Engineer: How does an antibody grip a site that mixes exposed strand backbone, hydrophobic side chains and a polar, acidic loop? That is the problem posed by this DUF3861 family protein from Gammaproteobacteria.

The target is: MAKHNQYRVIVEQISDDNQAIKALSFEYEDREDLFKTIEAIGDHSEIDKGQAPRLTLALRLLGPMMMAERKHELFKDFIPHFKTFMQNLKSKVKSAKPAS

The starting antibody Fv is: VH: EVQLVESGGGLVQPGGSLRLSCAASGFDFSFYTMNWVRQAPGKGLEWVGEIRTRLHNYTTHYAESVKGRFTISRDDSKNSLYLQMNSLKTEDTAVYYCARRNLTVYENGKKKSDENPWGQGTTVTVSS VL: DIVMTQTPLSLSVTPGQPASISCKSSQSLVYGDGDTFLNWVLQKPGQSPQRLIYEASIRASGVPDRFSGSGSGTDFTLKISRVEAEDVGVYYCMQSLRRPTFGQGTKLEIK

A model of the two together, with the target as the first chain:
């Protein structure tokens, strides 16, 4: 049974003729299924579906990293606001799903 | 360290064929567009063509002087780049270099320092 | 394709004196407000090309500090503050913004 998903993120800066001119590569683990979360946010959050991948990836990268460094002065005052945002987002997704 | 080693050069008659290989080591070959560049005797450097990465569906592009006659391929599992040259002409006589595209890569928070992205070259002579 | 034009095509220099090579591109090599995709390559006699300068001004590993690159947009310069005997060869500018293209080369010789 897989406990963590392994992801690789590759970001390319591209030129006008679609050539890669810079690249960023890193790997991360997450207990959450990124692609399933993208679908849920895209389908149920009322946020534009085209933006769901950007938003979801940003939240999954940022959230766990901030919590691991929660005492850092940049994060400690922000974390309560981030938690409120996440609670509101989850509530929107949950309220839109059909009851079984 | 980055190393690119070309092989397969030789003497061939006009109309003949030759296959060049380039063995890569010291970097993640699969992340880079690879190029062939040649230099005719006494002349400057001339781009021959490129093959892009798996992310870009291994798309190839060629200089007009070789289009239709040369084919670039790669095998990422073997860290190898290839140039198949068909219908060779005397003007194809050159030293052929394997070259990694200049690309700044940030891997796991570190900017990768580039070493010399050029191989040592292999000589192709097309002569009667 | 981006055309790269070098001047001069040949340069004869007394050892210890400075040298300067100009390169002009047909299009800007600065993408957005970011990096400059101009490289300088040296090919010493009987050797393969080797990278000298990248991002217009950054020396590659092992390149002496007498070599410096400058410029932005379409106009670039390579300078050698004090030419030494081992600096002989052909210098090429090359752009990496798009499909690589090269200047014609500048042959540096010692007087």
């Amino acid at each position: 049974m897989a406990k963590h998903n392994q992801y690789r993120v590759i970001v390319e800066q591209i030129s006008d003729d679609n050539q890669a001119i810079k690249a960023l590569s890193f790997e991360y683990e997450d207990r959450e299924d990124l692609f399933k979360t993208i679908e849920a946010i895209g389908d149920h959050s009322e946020i534009d579906k085209g933006q769901a991948p950007r938003l979801t990836l940003a939240l999954r990268l940022l959230g766990p990293m901030m919590m691991a460094e929660r005492k850092h002065e940049l994060f400690k005052d922000f974390i309560p606001h981030f938690k409120t945002f996440m609670q509101n987002l989850k509530s929107k997704v949950k309220s839109a799903k059909p009851a079984s | 360290e980055v190393q690119l080693v070309e092989s397969g050069g030789g003497l061939v008659q006009p109309g003949g064929s030759l296959r060049l290989s380039c063995a890569a080591s010291g970097f993640d070959f699969s992340f880079y567009t690879m190029n062939w560049v040649r230099q005719a005797p006494g002349k400057g450097l001339e781009w021959v063509g490129e093959i892009r990465t798996r992310l870009h569906n291994y798309t190839t592009h060629y200089a007009e002087s070789v289009k239709g006659r040369f084919t670039i391929s790669r095998d990422d599992s073997k860290n190898s780049l290839y140039l198949q040259m068909n219908s060779l002409k005397t003007e194809d006589t050159a030293v052929y270099y394997c070259a990694r595209r200049n690309l700044t890569v940030y891997e796991n928070g570190k900017k990768k320092s580039d070493e010399n992205p050029w191989g040592q070259g292999t000589t192709v002579t097309v002569s009667s | 394709d981006i055309v790269m034009t070098q001047t001069p095509l040949s340069l004869s220099v007394t050892p210890g004196q400075p040298a300067s090579i100009s390169c002009k591109s047909s299009q800007s090599l600065v993408y957005g407000d970011g990096d400059t995709f101009l490289n300088w390559v040296l090919q010493k006699p009987g050797q393969s090309p080797q990278r000298l300068i990248y991002e217009a001004s950054i020396r590659a590993s092992g390149v002496p500090d007498r070599f410096s690159g400058s410029g932005s947009g379409t106009d670039f310069t390579l300078k050698i503050s004090r030419v030494e005997a081992e600096d002989v060869g052909v210098y090429y500018c090359m752009q990496s913004l798009r499909r690589p293209t090269f200047g014609q080369g500048t042959k540096l010789e010692i007087k």

Analyst: All structures and binding effects here are computed estimates, untested by experiment. H: and L: mark heavy and light chain residues, target residues have no prefix, and numbering runs sequentially along each chain.

At the start, CDR-H3 pairs its backbone with A23 and S25. H:L103, L:Y31 and L:F37 gather around I21, H:E50 hydrogen-bonds to Q19, and L:D35 forms a salt bridge with K22. Each mutant is compared with the reference, the best design so far.

Engineer: What do H:Y106W and L:R98K do?

Analyst: By the model, binding is about as likely as before, so the reference stays. Tryptophan keeps tyrosine's backbone bonds to A23 and S25 and its contact with L24. Lysine only grazes D17, where arginine rests against it.

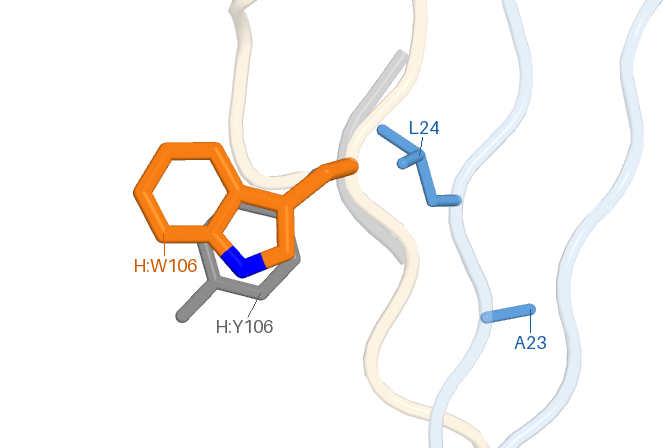
H:Y106W is shown near A23 and L24, with the old side chain gray, the new one orange and target residues blue. Throughout, dashed lines are the polar contacts of just the one model drawn; the discussion ignores those that don't recur across predictions.

Engineer: And H:R101N with L:R98K?

Analyst: The model rates this mutant less likely to bind and cannot place it reliably. In the reference, H:R101 lies against Q19 and hydrogen-bonds to the A20 backbone. Since the previous mutant tolerates L:R98K, asparagine's shorter reach is the likelier cause.

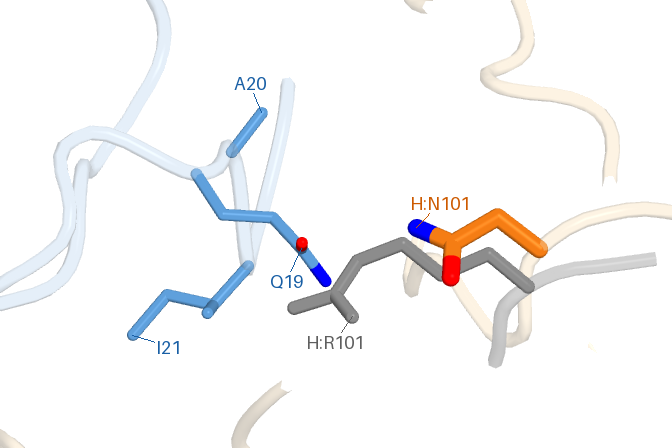
H:R101N is shown beside Q19, A20 and I21.

Engineer: What about H:N102Y and L:Y31F?

Analyst: Binding is predicted to be more likely, and this becomes the reference. Neither residue at H:102 makes a lasting target contact. In CDR-L1, phenylalanine keeps S15 and I21 but gives up the contact and backbone hydrogen bond with I14. That bond seems dispensable, though the contacts do not explain the gain.

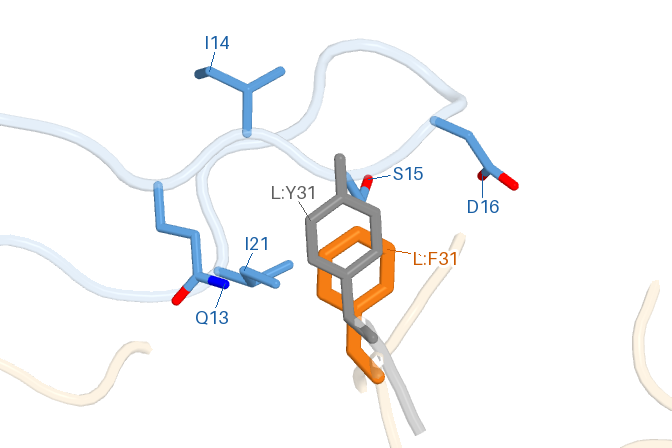
L:Y31F is shown with I14, S15 and I21.

Engineer: How do H:L103Y, H:T104Y, L:F31R and L:R98F fare together?

Analyst: They are far less likely to give binding, by the model, and no dependable pose emerges. H:L103 and L:F31 both cover I21 in the reference, so added bulk or charge may disrupt that hydrophobic patch. L:R98F also removes the charge that pairs with D16. No single mutation can be blamed.

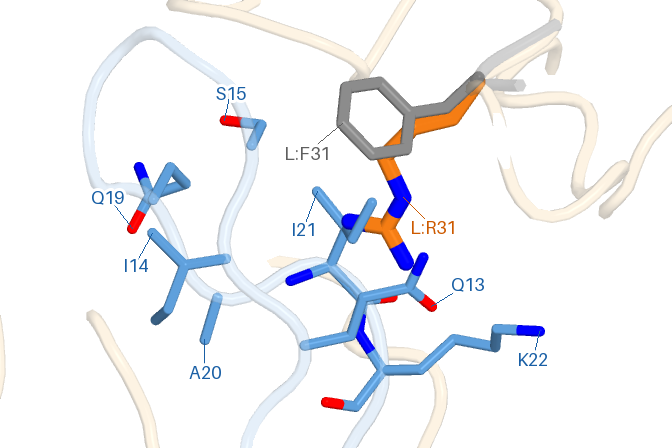
L:F31R is laid onto the earlier design's pose near S15, I21 and K22.

Engineer: What happens with H:T104K and H:V105L?

Analyst: The model finds this pair more likely to bind, and both carry forward. H:K104 adds backbone pairing with I21 to the existing bond with A23, and lies against K22 despite their like charges. H:L105 settles onto A23, which valine hardly reaches. Longer strand pairing and closer packing may outweigh the repulsion and the loss of H:R101's bond to A20.

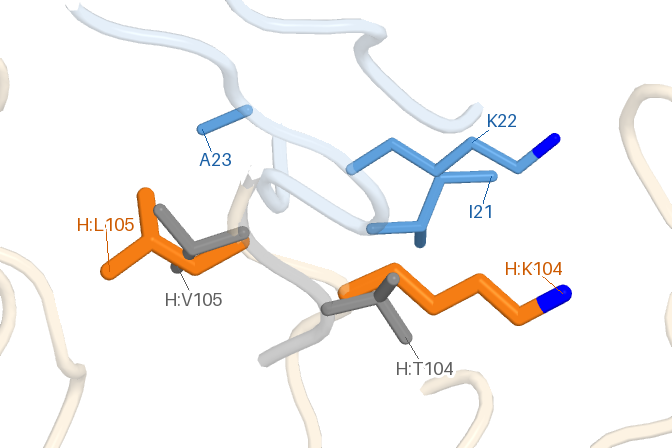
H:T104K and H:V105L are shown along I21, K22 and A23.

Engineer: What follows from H:F31Y and L:F37Y?

Analyst: The predicted chance of binding falls. H:Y31 keeps I10 and S25 and adds a hydrogen bond to S25, while L:Y37 still meets I21. The contacts show no clear defect, but stripping water from the new hydroxyls may cost more than that bond repays.

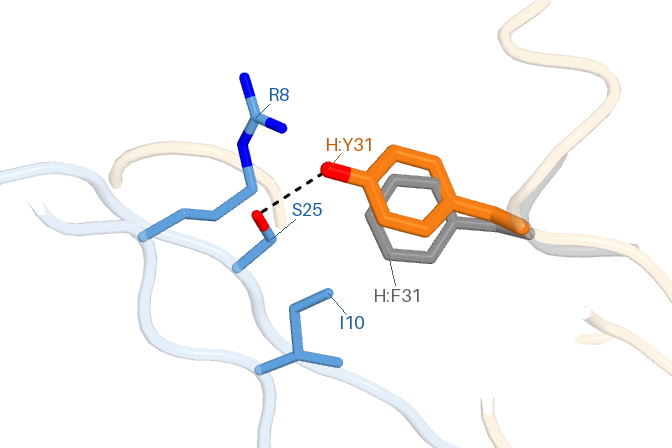
H:F31Y is shown with R8, I10 and S25.

Engineer: And H:F31K with L:D33G?

Analyst: This mutant is less likely to bind, the model says. Lysine loses the ring's packing against I10 and only brushes S25. Glycine removes the salt bridge that L:D33 makes with K22 in the reference. Either loss could matter.

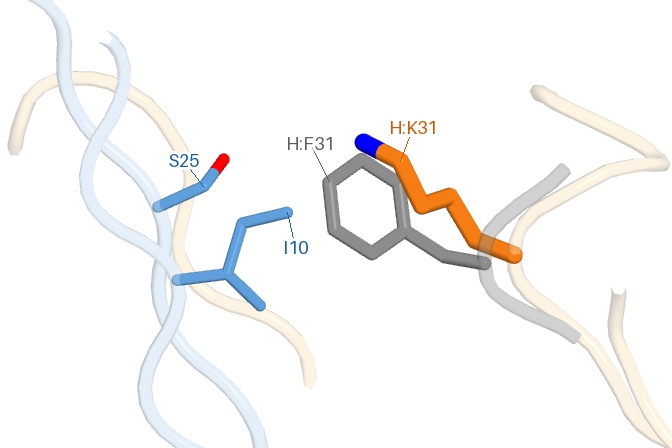
H:F31K is shown near I10 and S25.

Engineer: What about H:T33Q, H:E50S, H:E107N and L:D33Q?

Analyst: Modelled binding becomes much less likely. H:Q33 gains a hydrogen bond to Q19 as H:S50 loses one, and H:107 stays at the fringe of S25. Neutral L:Q33 gives up the K22 salt bridge. New hydrogen bonds, including those from H:R101, apparently cannot make up for the missing carboxylates.

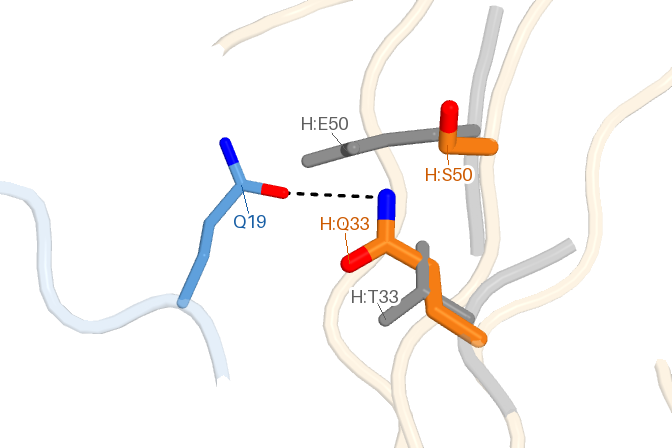
H:T33Q and H:E50S are shown around Q19.

Engineer: Suppose the mutations are H:F31T, H:R101Y, H:L103Q and H:E107D?

Analyst: The model judges binding far less likely and settles on no trustworthy complex. In the reference, H:F31 covers I10, H:R101 meets Q19 and H:L103 spans A20 through A23, while H:E107 is peripheral. Making the hydrophobic residues polar plausibly contributes, but the effects cannot be separated.

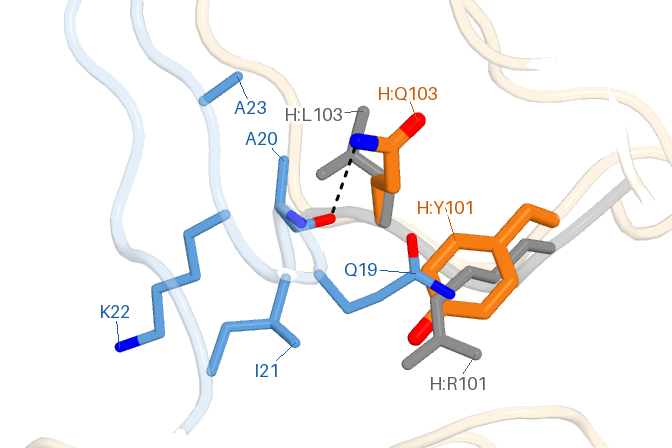
H:L103Q and H:R101Y are shown with Q19 through A23.

Engineer: How about H:R101K and L:G32S?

Analyst: They make binding less likely, by the model. Lysine still lies against Q19, and serine loses only glycine's faint touch on Q13, so the contacts explain little. Arginine's broad guanidinium group or glycine's backbone freedom may matter.

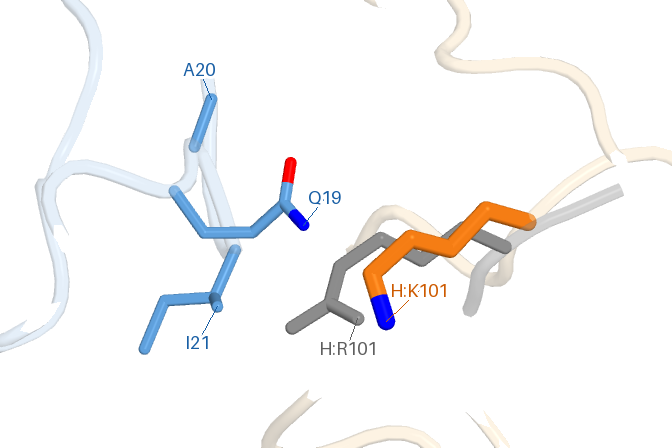
H:R101K is shown beside Q19, A20 and I21.

Engineer: What do H:T33V and L:D33W give?

Analyst: They give a lower predicted likelihood of binding. Valine, like threonine, scarcely reaches Q19. Tryptophan finds no stable contact to replace the salt bridge with K22, which makes the missing charge the more evident suspect.

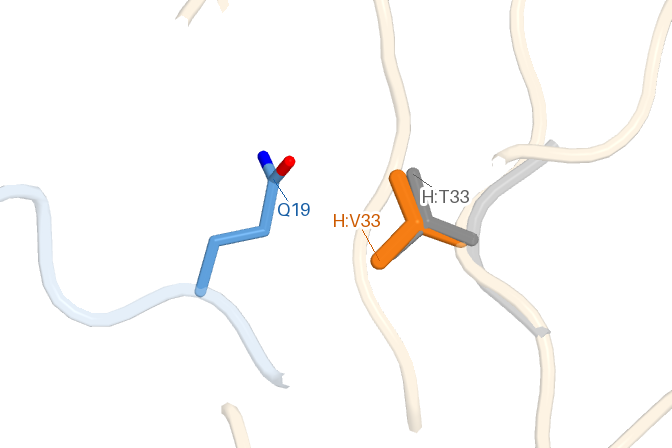
H:T33V is shown near Q19.

Engineer: And H:R101H, H:L105I, L:D33N and L:R98N?

Analyst: By the model, this mutant is far less likely to bind. Histidine keeps Q19 and isoleucine keeps A23, but the asparagines forfeit the salt bridges from L:D33 to K22 and from L:R98 to D16. Lost charge pairing may contribute, even though H:R52 gains a bridge to D17.

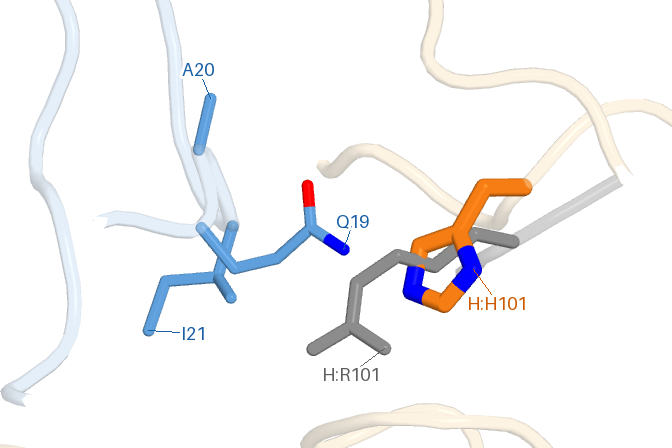
H:R101H is shown with Q19, A20 and I21.

Engineer: What happens with H:Y106W, H:E107I, L:R98K and L:P100L?

Analyst: The modelled chance of binding rises, making this the reference. H:W106 retains the backbone bonds and L24 contact, and its larger ring now reaches K22. L:K98 trades the D16 salt bridge for contact with D17. H:I107 only skims S25, and L:100 has no persistent target contact before or after. H:Y106W with L:R98K makes no clear difference in the starting design, so the gain may depend on the other mutations or the altered CDR-H3 around them.

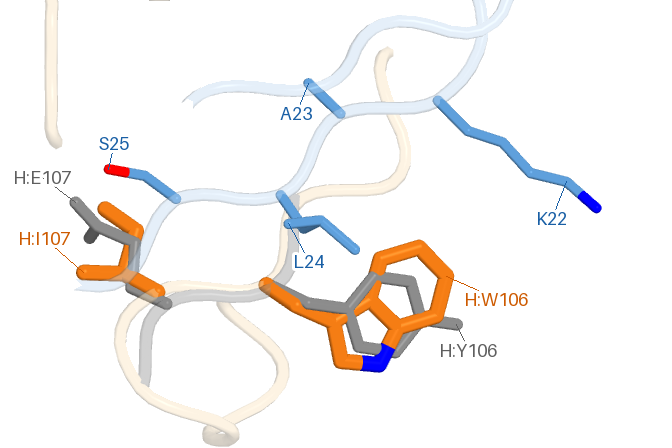
H:Y106W and H:E107I are shown along K22 through S25.

Engineer: How do H:R52H, H:L55V, H:N108L and L:F31I fare?

Analyst: Binding is much less likely in the model. Histidine contacts Q19 but loses arginine's salt bridge to D17 and its bonds to the D17 and N18 backbone. Valine largely lets go of I10, and isoleucine keeps I21 without S15 or D16. H:L108 still pairs with S25 but exchanges a bond to the E27 backbone for contact with F26. A looser hold on the polar loop is one plausible reason.

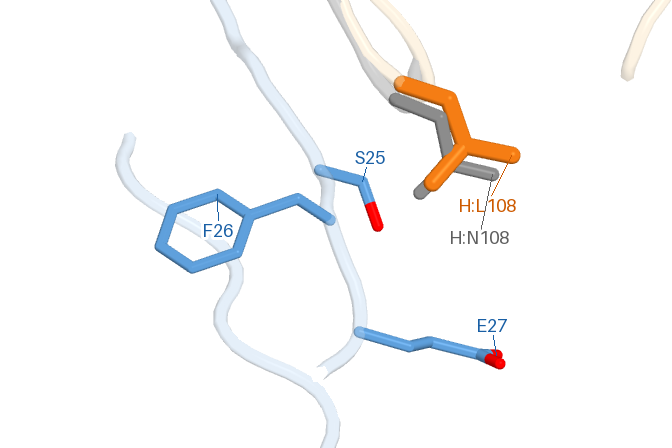
H:N108L is shown beside S25, F26 and E27.

Engineer: What about H:H56S, H:L103F, H:W106V and L:D35Y?

Analyst: The model makes this combination far less likely to bind and leaves its placement uncertain. The mutations put at risk H:H56's bonds to E12 and N18, the packing of H:L103 and H:W106 along the strand, and L:D35's salt bridge with K22. Which matters most is unresolved.

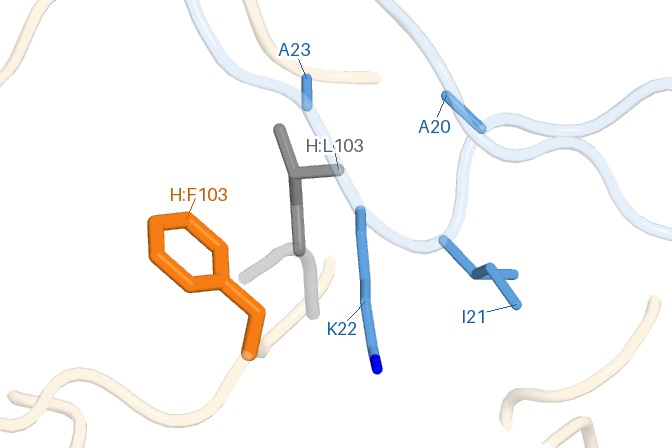
H:L103F is laid onto the earlier design's pose beside A20 through A23.

Engineer: And H:L105G with L:D35T?

Analyst: The predicted likelihood of binding drops sharply. Glycine leaves A23 almost uncovered, and threonine cannot form a salt bridge with K22. H:W106 also loses its packing against K22 and L24, suggesting that the disturbance spreads along CDR-H3.

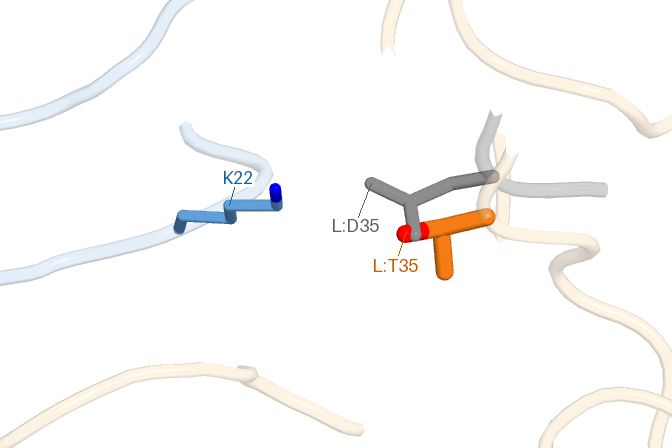
L:D35T is shown near K22.

Engineer: What do H:R52K, H:R101N, H:W106Y and H:I107R do?

Analyst: They leave the design less likely to bind, by the model. H:K52 and H:N101 only graze the loop that the arginines engage, and H:E50 loses its bond to Q19. Tyrosine keeps the strand pairing but loses K22, while H:R107 meets S25 and brings positive charge near R8. Both lost contacts and repulsion could contribute.

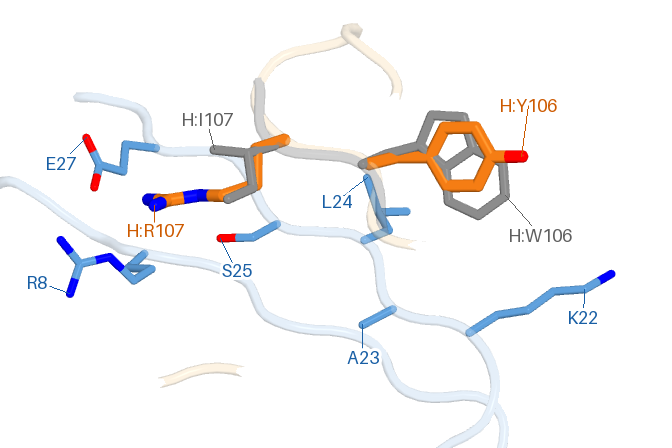
H:W106Y and H:I107R are shown with R8, K22, L24 and S25.

Engineer: Which design comes out best overall?

Analyst: It is the reference carrying H:N102Y, H:T104K, H:V105L, H:Y106W, H:E107I, L:Y31F, L:R98K and L:P100L. The model finds it far more likely to bind than the start, with moderate confidence in the interface.

Its sequence is: VH: EVQLVESGGGLVQPGGSLRLSCAASGFDFSFYTMNWVRQAPGKGLEWVGEIRTRLHNYTTHYAESVKGRFTISRDDSKNSLYLQMNSLKTEDTAVYYCARRYLKLWINGKKKSDENPWGQGTTVTVSS VL: DIVMTQTPLSLSVTPGQPASISCKSSQSLVFGDGDTFLNWVLQKPGQSPQRLIYEASIRASGVPDRFSGSGSGTDFTLKISRVEAEDVGVYYCMQSLKRLTFGQGTKLEIK

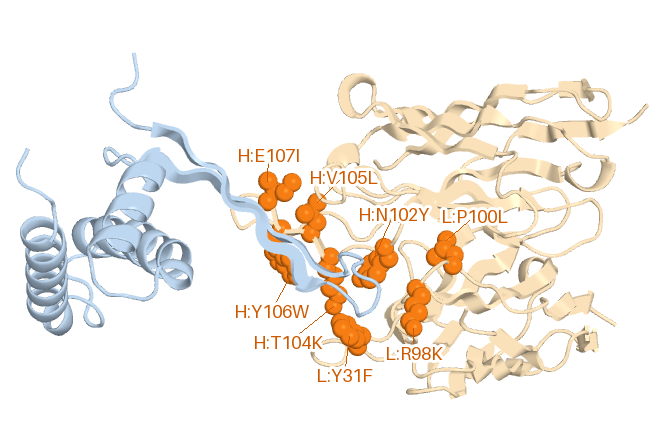
The whole final complex is shown with the target pale blue, the binder pale orange and side chains that differ from the start as orange spheres.

Engineer: So what does this target want from a binder?

Analyst: The predictions favor a CDR-H3 that pairs with the target strand through the backbone of H:104, H:106 and H:108, with leucines at H:103 and H:105 and an aromatic ring at H:106. They favor phenylalanines at L:31 and L:37 around I21, and at H:31 beside S25. Charged and polar groups complete the fit: aspartates at L:33 and L:35 for K22, and H:E50, H:R52, H:H56 and H:R101 for the loop around Q19.

Because the mutations come in groups, these preferences are inferences. Still, the predictions argue against removing the acids beside K22, replacing the heavy chain arginines at the loop, or putting polar groups into the hydrophobic contacts, even for an extra hydrogen bond.